Antibody variants at the active-site tryptophan of thioredoxin

A tryptophan lay at the centre of this site on bacterial thioredoxin, just ahead of the two cysteines the protein uses to reduce disulfides. The binder was an antibody Fv, numbered here sequentially along each chain. All structures and outcomes were computed, and none was confirmed by experiment.

Target: MAENVLEFTDANFQSEVLEASEPVLVDFWAPWCGPCKMMMPTIEEIASDYSGRVRVGKLNTDENPGIASASSISAIPTVKLYKGGQVVETFVGVTPKERFAASLDSQL

Starting design: VH: QVQLVQSGAEVKKPGASVKVSCKASGYSIDDDAIHWVRQAPGQGLEWMGYISPLYDYTKYNEKFKGKATMTSDTSASTAYMELSSLRSDDTAVYYCARNDSHSIALAYWGQGTTVTVSS VL: DIVMTQSPSTLSASVGDRVTITCKASQSINTKLAWYQQKPGKAPKLLISDASTLQSGVPSRFSGSGSGTEFTLTISSLQPDDFATYFCQQAQGVPSTFGQGTKLEIK

The two are predicted to dock like this:
């Protein structure tokens, strides 16, 4: 449970993700998903490395069906990078840190 | 080679409770959740919810909230489901199952535990 | 809840027949549909995940197709071992839900 990794919900997604001034990396996960746990260290590292420049958080798809449905999540883990309220990249499946870093660097 | 072995059949009176166990073996460090599914006699399958020991998290189908309580003992690799205030319509076979790594598709099933509630 | 409706409820067929079972979802589930076989007194067995992915050890005469709201399970040449009840399951939303089942009877 890293202090730099936010919790996104149906209630806060508009303000915390879509209306954010910085890029937002959203990890879509569910508690039944073993591979989702494997990505947590990577997400925590990205949150730490990009603190102050990128907002990083997780969304539990079982508890937040509204945003999960609106985001067209078909598999998990899925990570989406938002900028200016738009999805600029989608990462499906367990993804190495280097892929996130490259994408984030291109957006900063 | 995930194996799920459930506790034996139970016969109960209305108003009693029952606790069904599901012991897992052959799993990996990043094990998926344990789901519970019931099947009343001659009926279809009903998903009751899951417990994720990995995340210390439980999700219930709202239909079974207050009836079922799911717990786990990770040191024993065992999940439990307790049914309270049993009624005759709780008579069913109760299965534990594990999901596929990437979906709620249930790849591994226990043998089932028959719970009979008779007055 | 996403309602899964199977058809037919009961199907009678002969060995060697090609049979098709349909499952309809009340809203899109993309490809997150699983098929199960259950024989009397036994736990369900996963046959197909993600609409079309055949599970290890399942005979190739079983196949699945579909996306969105309509899905089919096909057995290309029915064998005596295929007598069972078949269930679909949507694995997209919570609560996960099953179709009511299709009992396949061998003539």
């Amino acid at each position: 449970m890293a202090e730099n990794v936010l919790e996104f919900t149906d209630a806060n997604f508009q303000s915390e993700v879509l209306e954010a001034s910085e890029p937002v990396l959203v990890d879509f996960w569910a508690p039944w998903c073993g591979p989702c746990k494997m990505m947590m260290p990577t997400i925590e590292e990205i949150a730490s490395d990009y603190s102050g420049r990128v907002r990083v958080g997780k969304l539990n798809t079982d508890e937040n069906p509204g945003i999960a449905s609106a985001s067209s999540i078909s598999a998990i883990p899925t990570v989406k990078l938002y900028k200016g309220g738009q999805v600029v990249e989608t990462f499906v499946g367990v993804t190495p840190k280097e892929r996130f870093a490259a994408s984030l660097d291109s957006q900063l | 080679q995930v194996q799920l072995v459930q506790s034996g059949a139970e016969v109960k009176k209305p108003g009693a409770s029952v606790k069904v166990s599901c012991k897992a073996s052959g799993y990996s460090i990043d094990d998926d959740a344990i789901h519970w599914v019931r099947q009343a006699p001659g009926q279809g399958l009903e998903w009751m919810g899951y417990i994720s020991p990995l995340y210390d998290y439980t999700k219930y189908n709202e239909k079974f909230k207050g009836k079922a309580t799911m717990t786990s003992d990770t040191s024993a690799s065992t999940a439990y489901m307790e049914l309270s205030s049993l009624r005759s319509d709780d008579t069913a076979v109760y299965y534990c199952a594990r999901n596929d790594s990437h979906s709620i598709a249930l790849a591994y099933w226990g043998q089932g535990t028959t719970v009979t509630v008779s007055s | 809840d996403i309602v899964m409706t199977q058809s037919p409820s009961t199907l009678s067929a002969s060995v060697g027949d090609r049979v098709t079972i349909t499952c309809k979802a009340s809203q899109s589930i993309n490809t997150k549909l699983a098929w199960y076989q259950q024989k009397p007194g036994k736990a369900p067995k996963l046959l197909i995940s993600d609409a079309s992915t055949l599970q290890s050890g399942v005979p190739s005469r079983f196949s699945g197709s579909g996306s969105g709201t309509e899905f089919t399970l096909t057995i290309s040449s029915l064998q005596p071992d295929d007598f069972a009840t078949y269930f679909c399951q949507q694995a997209q939303g919570v609560p996960s839900t099953f179709g009511q089942g299709t009992k396949l009877e061998i003539k």

At the start, target W32 was surrounded by VH A33, Y50, N99 and I104. On one side, VH Y50, Y57 and K59 and VL V94 met the target's acidic pair, D62 and E63. On the other, CDR-H3 rested against target P35, near the beginning of a helix.

The first replacement, H to D at position 102 of VH, was expected to improve binding greatly. Both side chains lay against target P35, but the surroundings shifted. VH S101 traded its contact with P35 for a backbone-to-backbone hydrogen bond with target G34, and VH Y55 reached target M40, while hydrogen bonds to the backbones of target K37 and S74 were lost. The smaller aspartate may have let CDR-H3 settle better against the helix. It was carried forward.

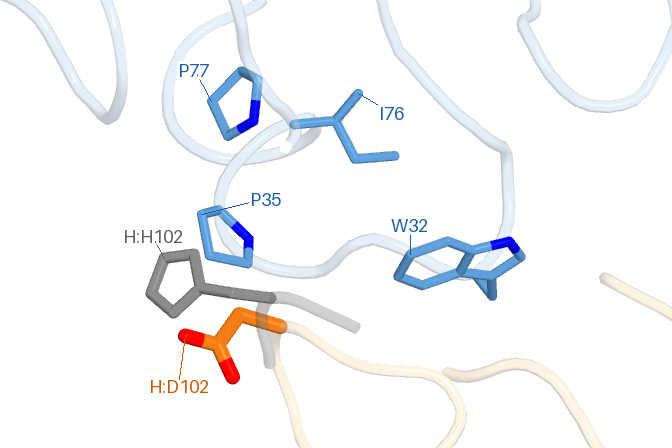
H to D at VH position 102, with the old side chain gray, the new one orange and target W32, P35, I76 and P77 blue. Only one of the repeated predictions is pictured each time, with dashes for its possible hydrogen bonds; the text goes by what most predictions agree on, which may be fewer bonds.

Incorporating K to L at position 59 and S to L at position 101, both in VH, was predicted to reduce affinity sharply. The lysine had formed a salt bridge with target E63, which leucine cannot make, while the serine had bonded to target G34 through its backbone. The mutant could not be placed reliably, and neither replacement could be blamed alone.

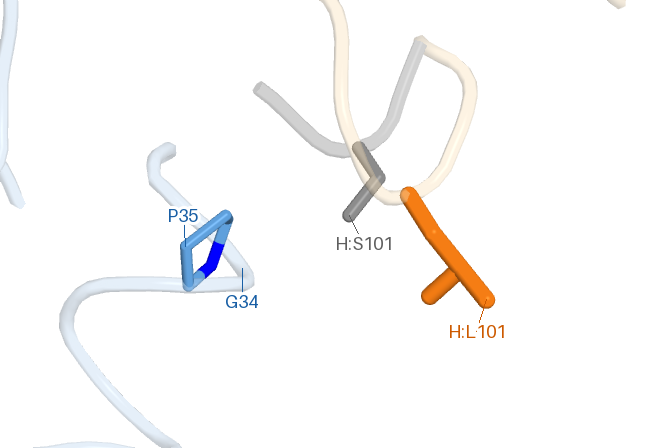
S to L at VH position 101, laid onto the earlier design's pose, with target G34 and P35.

With K to H at position 59 of VH and V to H at position 94 of VL, the modelled binder gripped the target far worse. No dependable structure emerged. Histidine, shorter than lysine and mostly neutral, would be a poorer partner for target E63, and its ring may have fitted badly where valine had touched target D62.

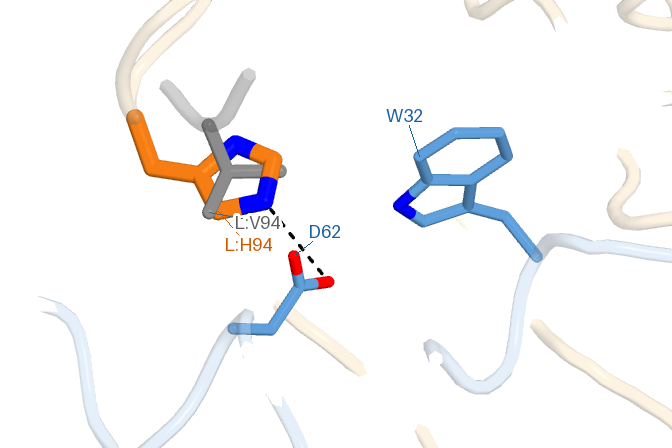
V to H at VL position 94, with target W32 and D62.

The binder with S to F at position 103 of VH was predicted to fall far short of the best design so far. This CDR-H3 serine had only grazed target W32. A phenyl ring may have crowded the loop, although the mutant's placement was too uncertain to show it.

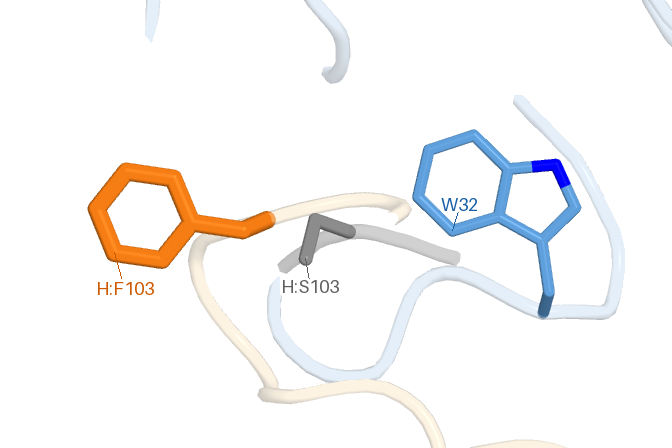
S to F at VH position 103, with target W32.

Y to F at position 50 of VH was expected to weaken binding severely. This CDR-H2 tyrosine had pressed against target P31 and W32 and hydrogen bonded to target D62. The mutant gave no trustworthy complex, but since phenylalanine lacks only the hydroxyl, the bond to the aspartate probably mattered.

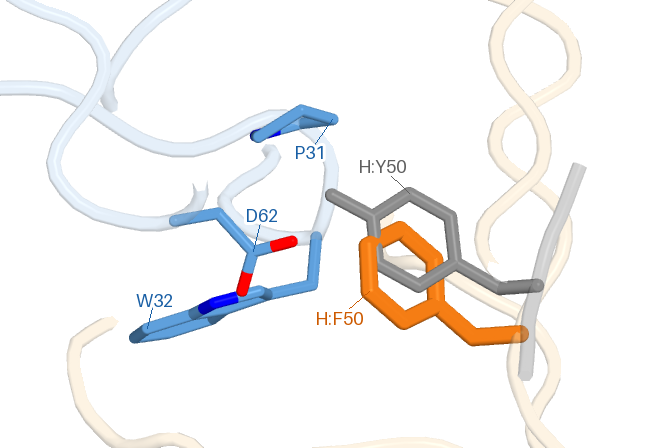
Y to F at VH position 50, with target P31, W32 and D62.

Incorporating D to T at position 31 and A to M at position 33 of VH greatly reduced computed affinity. In CDR-H1, the aspartate's backbone had bonded to target K37, and the alanine had sat against target W32. Methionine may have been too long for that space, but the binding geometry was unresolved and the lost negative charge could also have contributed.

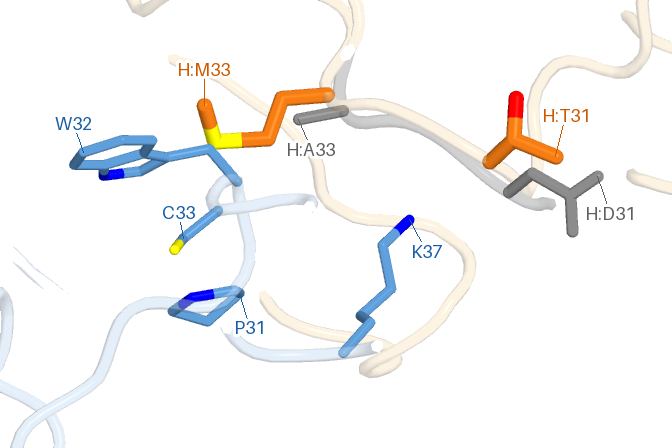
A to M at VH position 33 and D to T at VH position 31, laid onto the earlier design's pose, with target P31, W32, C33 and K37.

With Y to R at position 57 and S to L at position 103 of VH, the predicted grip was much poorer, and the binder found no clear orientation. The tyrosine had covered target P31 and hydrogen bonded to target E63. Arginine suits a glutamate in charge but offers no ring for the proline, and leucine added bulk where serine had scarcely met target W32. Either could have been costly.

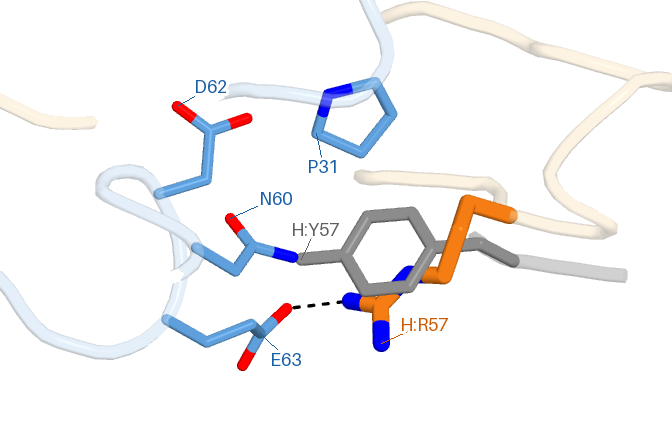
Y to R at VH position 57, with target P31, N60, D62 and E63.

The mutant with N to F at position 99 of VH badly underperformed the best design so far in the prediction. The asparagine, in CDR-H3, had hydrogen bonded to the backbone of target W32. A phenyl side chain cannot do that and needs more room, a plausible explanation though no reliable structure supported it.

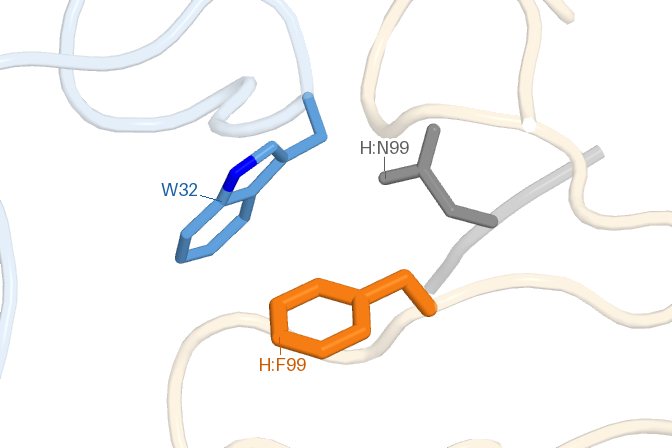
N to F at VH position 99, with target W32.

Y to L at position 50 of VH, together with Q to H at position 92 of VL, was expected to weaken binding greatly. Leucine removed both the ring against target P31 and W32 and the hydroxyl that reached D62, whereas the glutamine had merely brushed target I73 and S74. The new contacts were uncertain, and the two effects could not be separated.

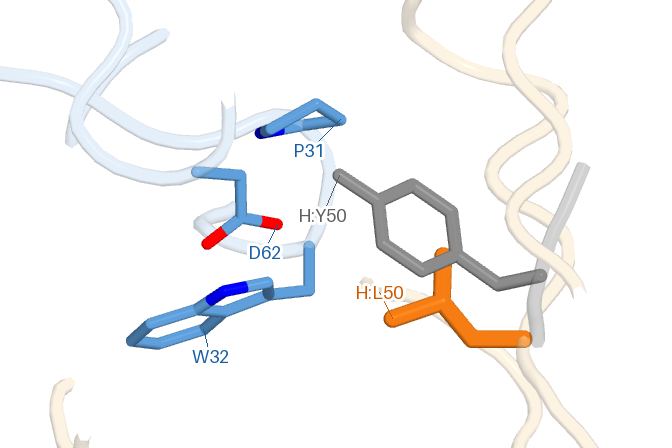
Y to L at VH position 50, with target P31, W32 and D62.

Incorporating S to V at position 103 of VH and V to T at position 94 of VL cut predicted affinity steeply. Valine still only skimmed target W32, and the more polar threonine nearly lost touch with target D62. VH S101 gave up its bond to target G34, VH D102 left target P35 and VH Y55 left target M40. New contacts from VH S101 to P35 and VL K32 to target S74 evidently did not compensate.

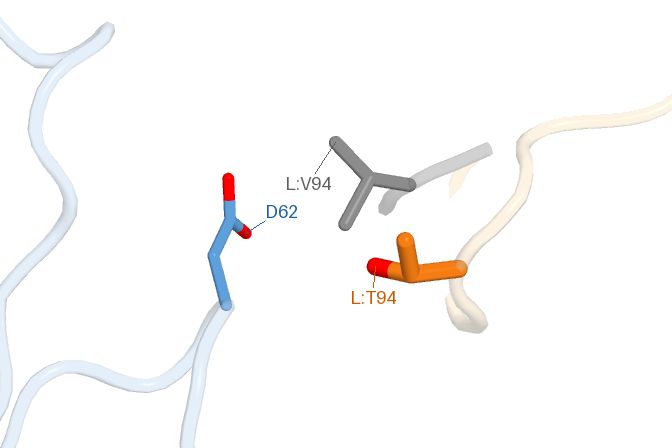
V to T at VL position 94, with target D62.

With I to L at position 104 of VH and V to L at position 94 of VL, the binder was predicted to grip the target better. The leucines kept the same partners, target W32 and D62 respectively, and VH Y55 lost its contact with target M40, so the contacts did not explain the gain. Both replacements were carried forward.

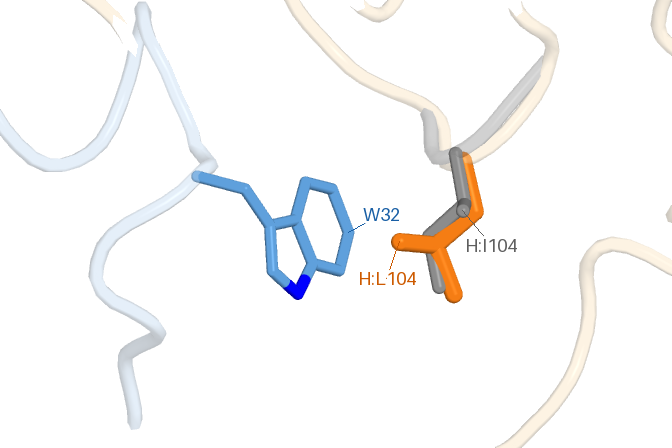
I to L at VH position 104, with target W32.

The binder with Y to F at position 55 and S to E at position 101 of VH roughly matched the best design so far in computed binding. Phenylalanine stayed against target W29 and P31 and added M40, while glutamate preserved the backbone bond to target G34. The ring seemed to matter more than the hydroxyl at VH position 55. Neither replacement was kept.

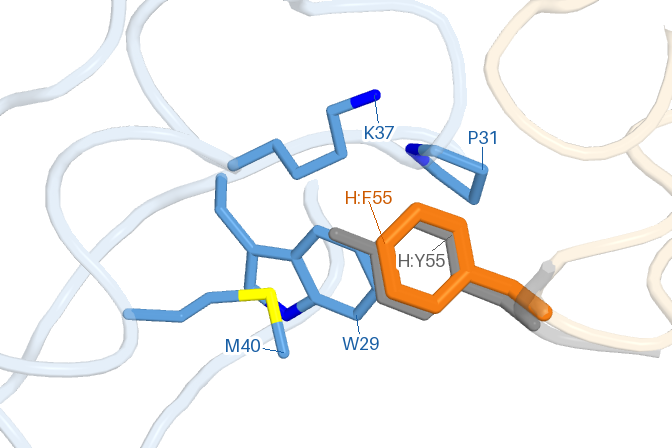
Y to F at VH position 55, with target W29, P31, K37 and M40.

Y to M at position 50 of VH was expected to weaken binding. Methionine still touched target W32 but lost P31 and D62, including the hydrogen bond, and VH K59 lost a bond it had been making to the D62 backbone. VL L94 gained contact with W32 and a bond from its own backbone to D62, apparently too little to make up for the tyrosine.

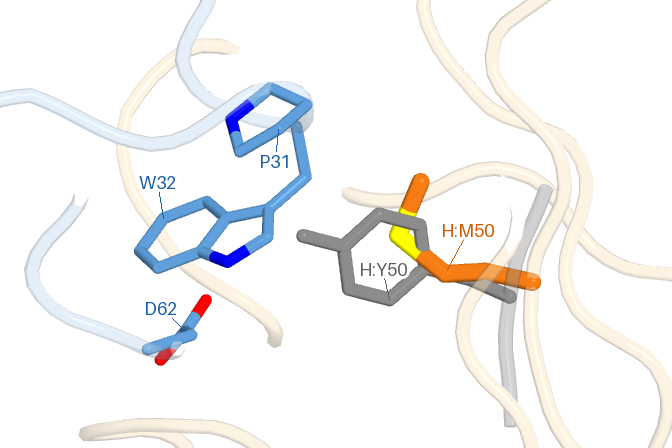
Y to M at VH position 50, with target P31, W32 and D62.

Incorporating S to F at position 101 of VH boosted predicted affinity. The backbone bond to target G34 survived, and the new ring lay across target G34, P35 and M38. Covering this nonpolar end of the helix, which serine was too small to do, probably supplied the gain. The replacement was carried forward.

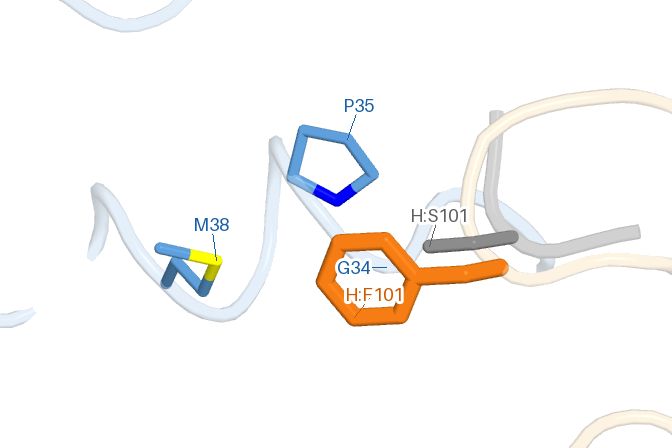
S to F at VH position 101, with target G34, P35 and M38.

With N to Y at position 99 of VH, the modelled grip was far weaker, and no convincing complex formed. Tyrosine can hydrogen bond, yet it fared like phenylalanine, suggesting that reaching the backbone of target W32 required a short polar side chain.

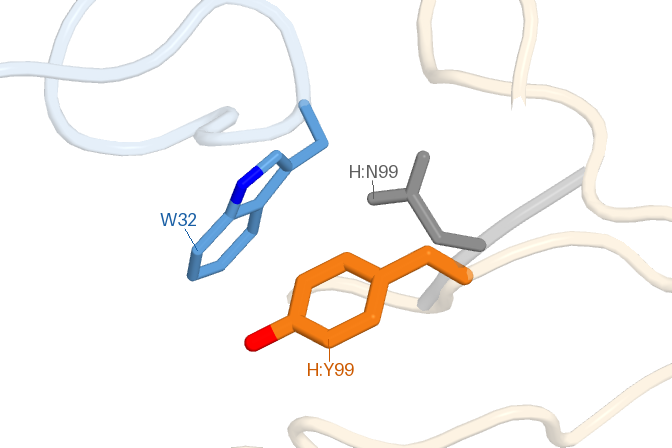
N to Y at VH position 99, with target W32.

The mutant with L to G at position 54 and D to G at position 102 of VH was predicted to underperform the best design so far. The leucine's faint contact with target K37 disappeared, glycine at 102 only grazed target P35 and W32, and VH Y50 slipped off target P31. Lost packing and more flexible loops may both have played a part.

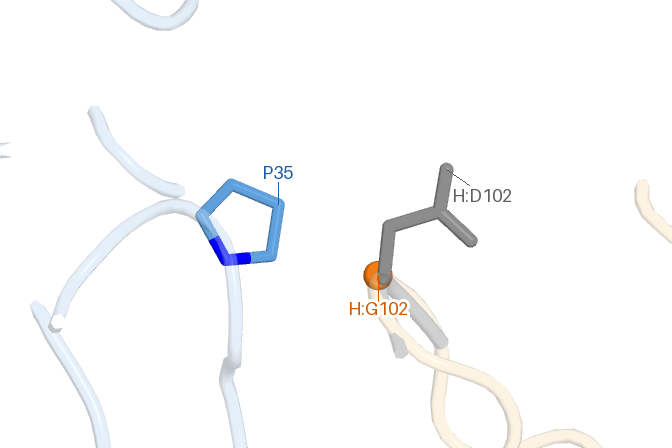
D to G at VH position 102, with target P35.

The best design overall carried VH F101, D102 and L104 with VL L94. It was predicted to bind far better than the start, and its interface was modelled with confidence.

Final design: VH: QVQLVQSGAEVKKPGASVKVSCKASGYSIDDDAIHWVRQAPGQGLEWMGYISPLYDYTKYNEKFKGKATMTSDTSASTAYMELSSLRSDDTAVYYCARNDFDSLALAYWGQGTTVTVSS VL: DIVMTQSPSTLSASVGDRVTITCKASQSINTKLAWYQQKPGKAPKLLISDASTLQSGVPSRFSGSGSGTEFTLTISSLQPDDFATYFCQQAQGLPSTFGQGTKLEIK

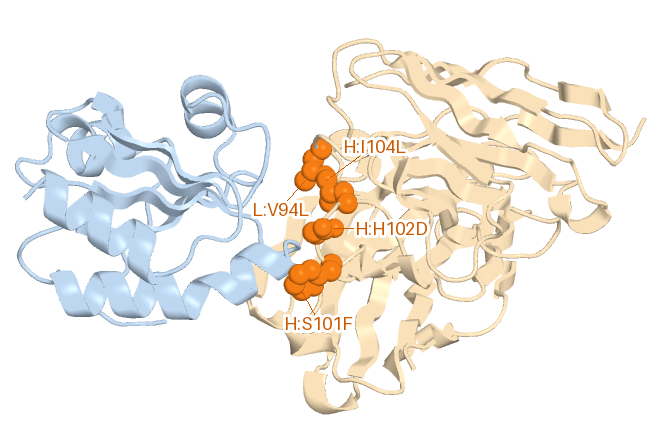
The whole final complex, with the target pale blue, the binder pale orange and the side chains that differ from the start as orange spheres.

The predictions favored a close fit around target W32: a small alanine at VH 33, leucine at VH 104, and asparagine at VH 99 to bond with the tryptophan's backbone. VH 50 did best as tyrosine, its ring against target P31 and W32 and its hydroxyl on D62. Along the target's acidic edge, the best design retained VH Y57 and K59 as hydrogen bond donors and used leucine at VL 94, though these positions, like VH 33 and 104, were varied only in pairs. At the target helix, the predictions preferred aspartate at VH 102 against P35 and phenylalanine at VH 101 over G34, P35 and M38. Either tyrosine or phenylalanine appeared acceptable at VH 55, beside target W29 and P31.

They disfavored aromatic rings at VH 99, every replacement tried at VH 50, and every mutant that enlarged the serine at VH 103, as well as paired glycines at VH 54 and 102. Added bulk was best placed over the nonpolar end of the target helix, with the small and hydrogen-bonding residues around the tryptophan left intact.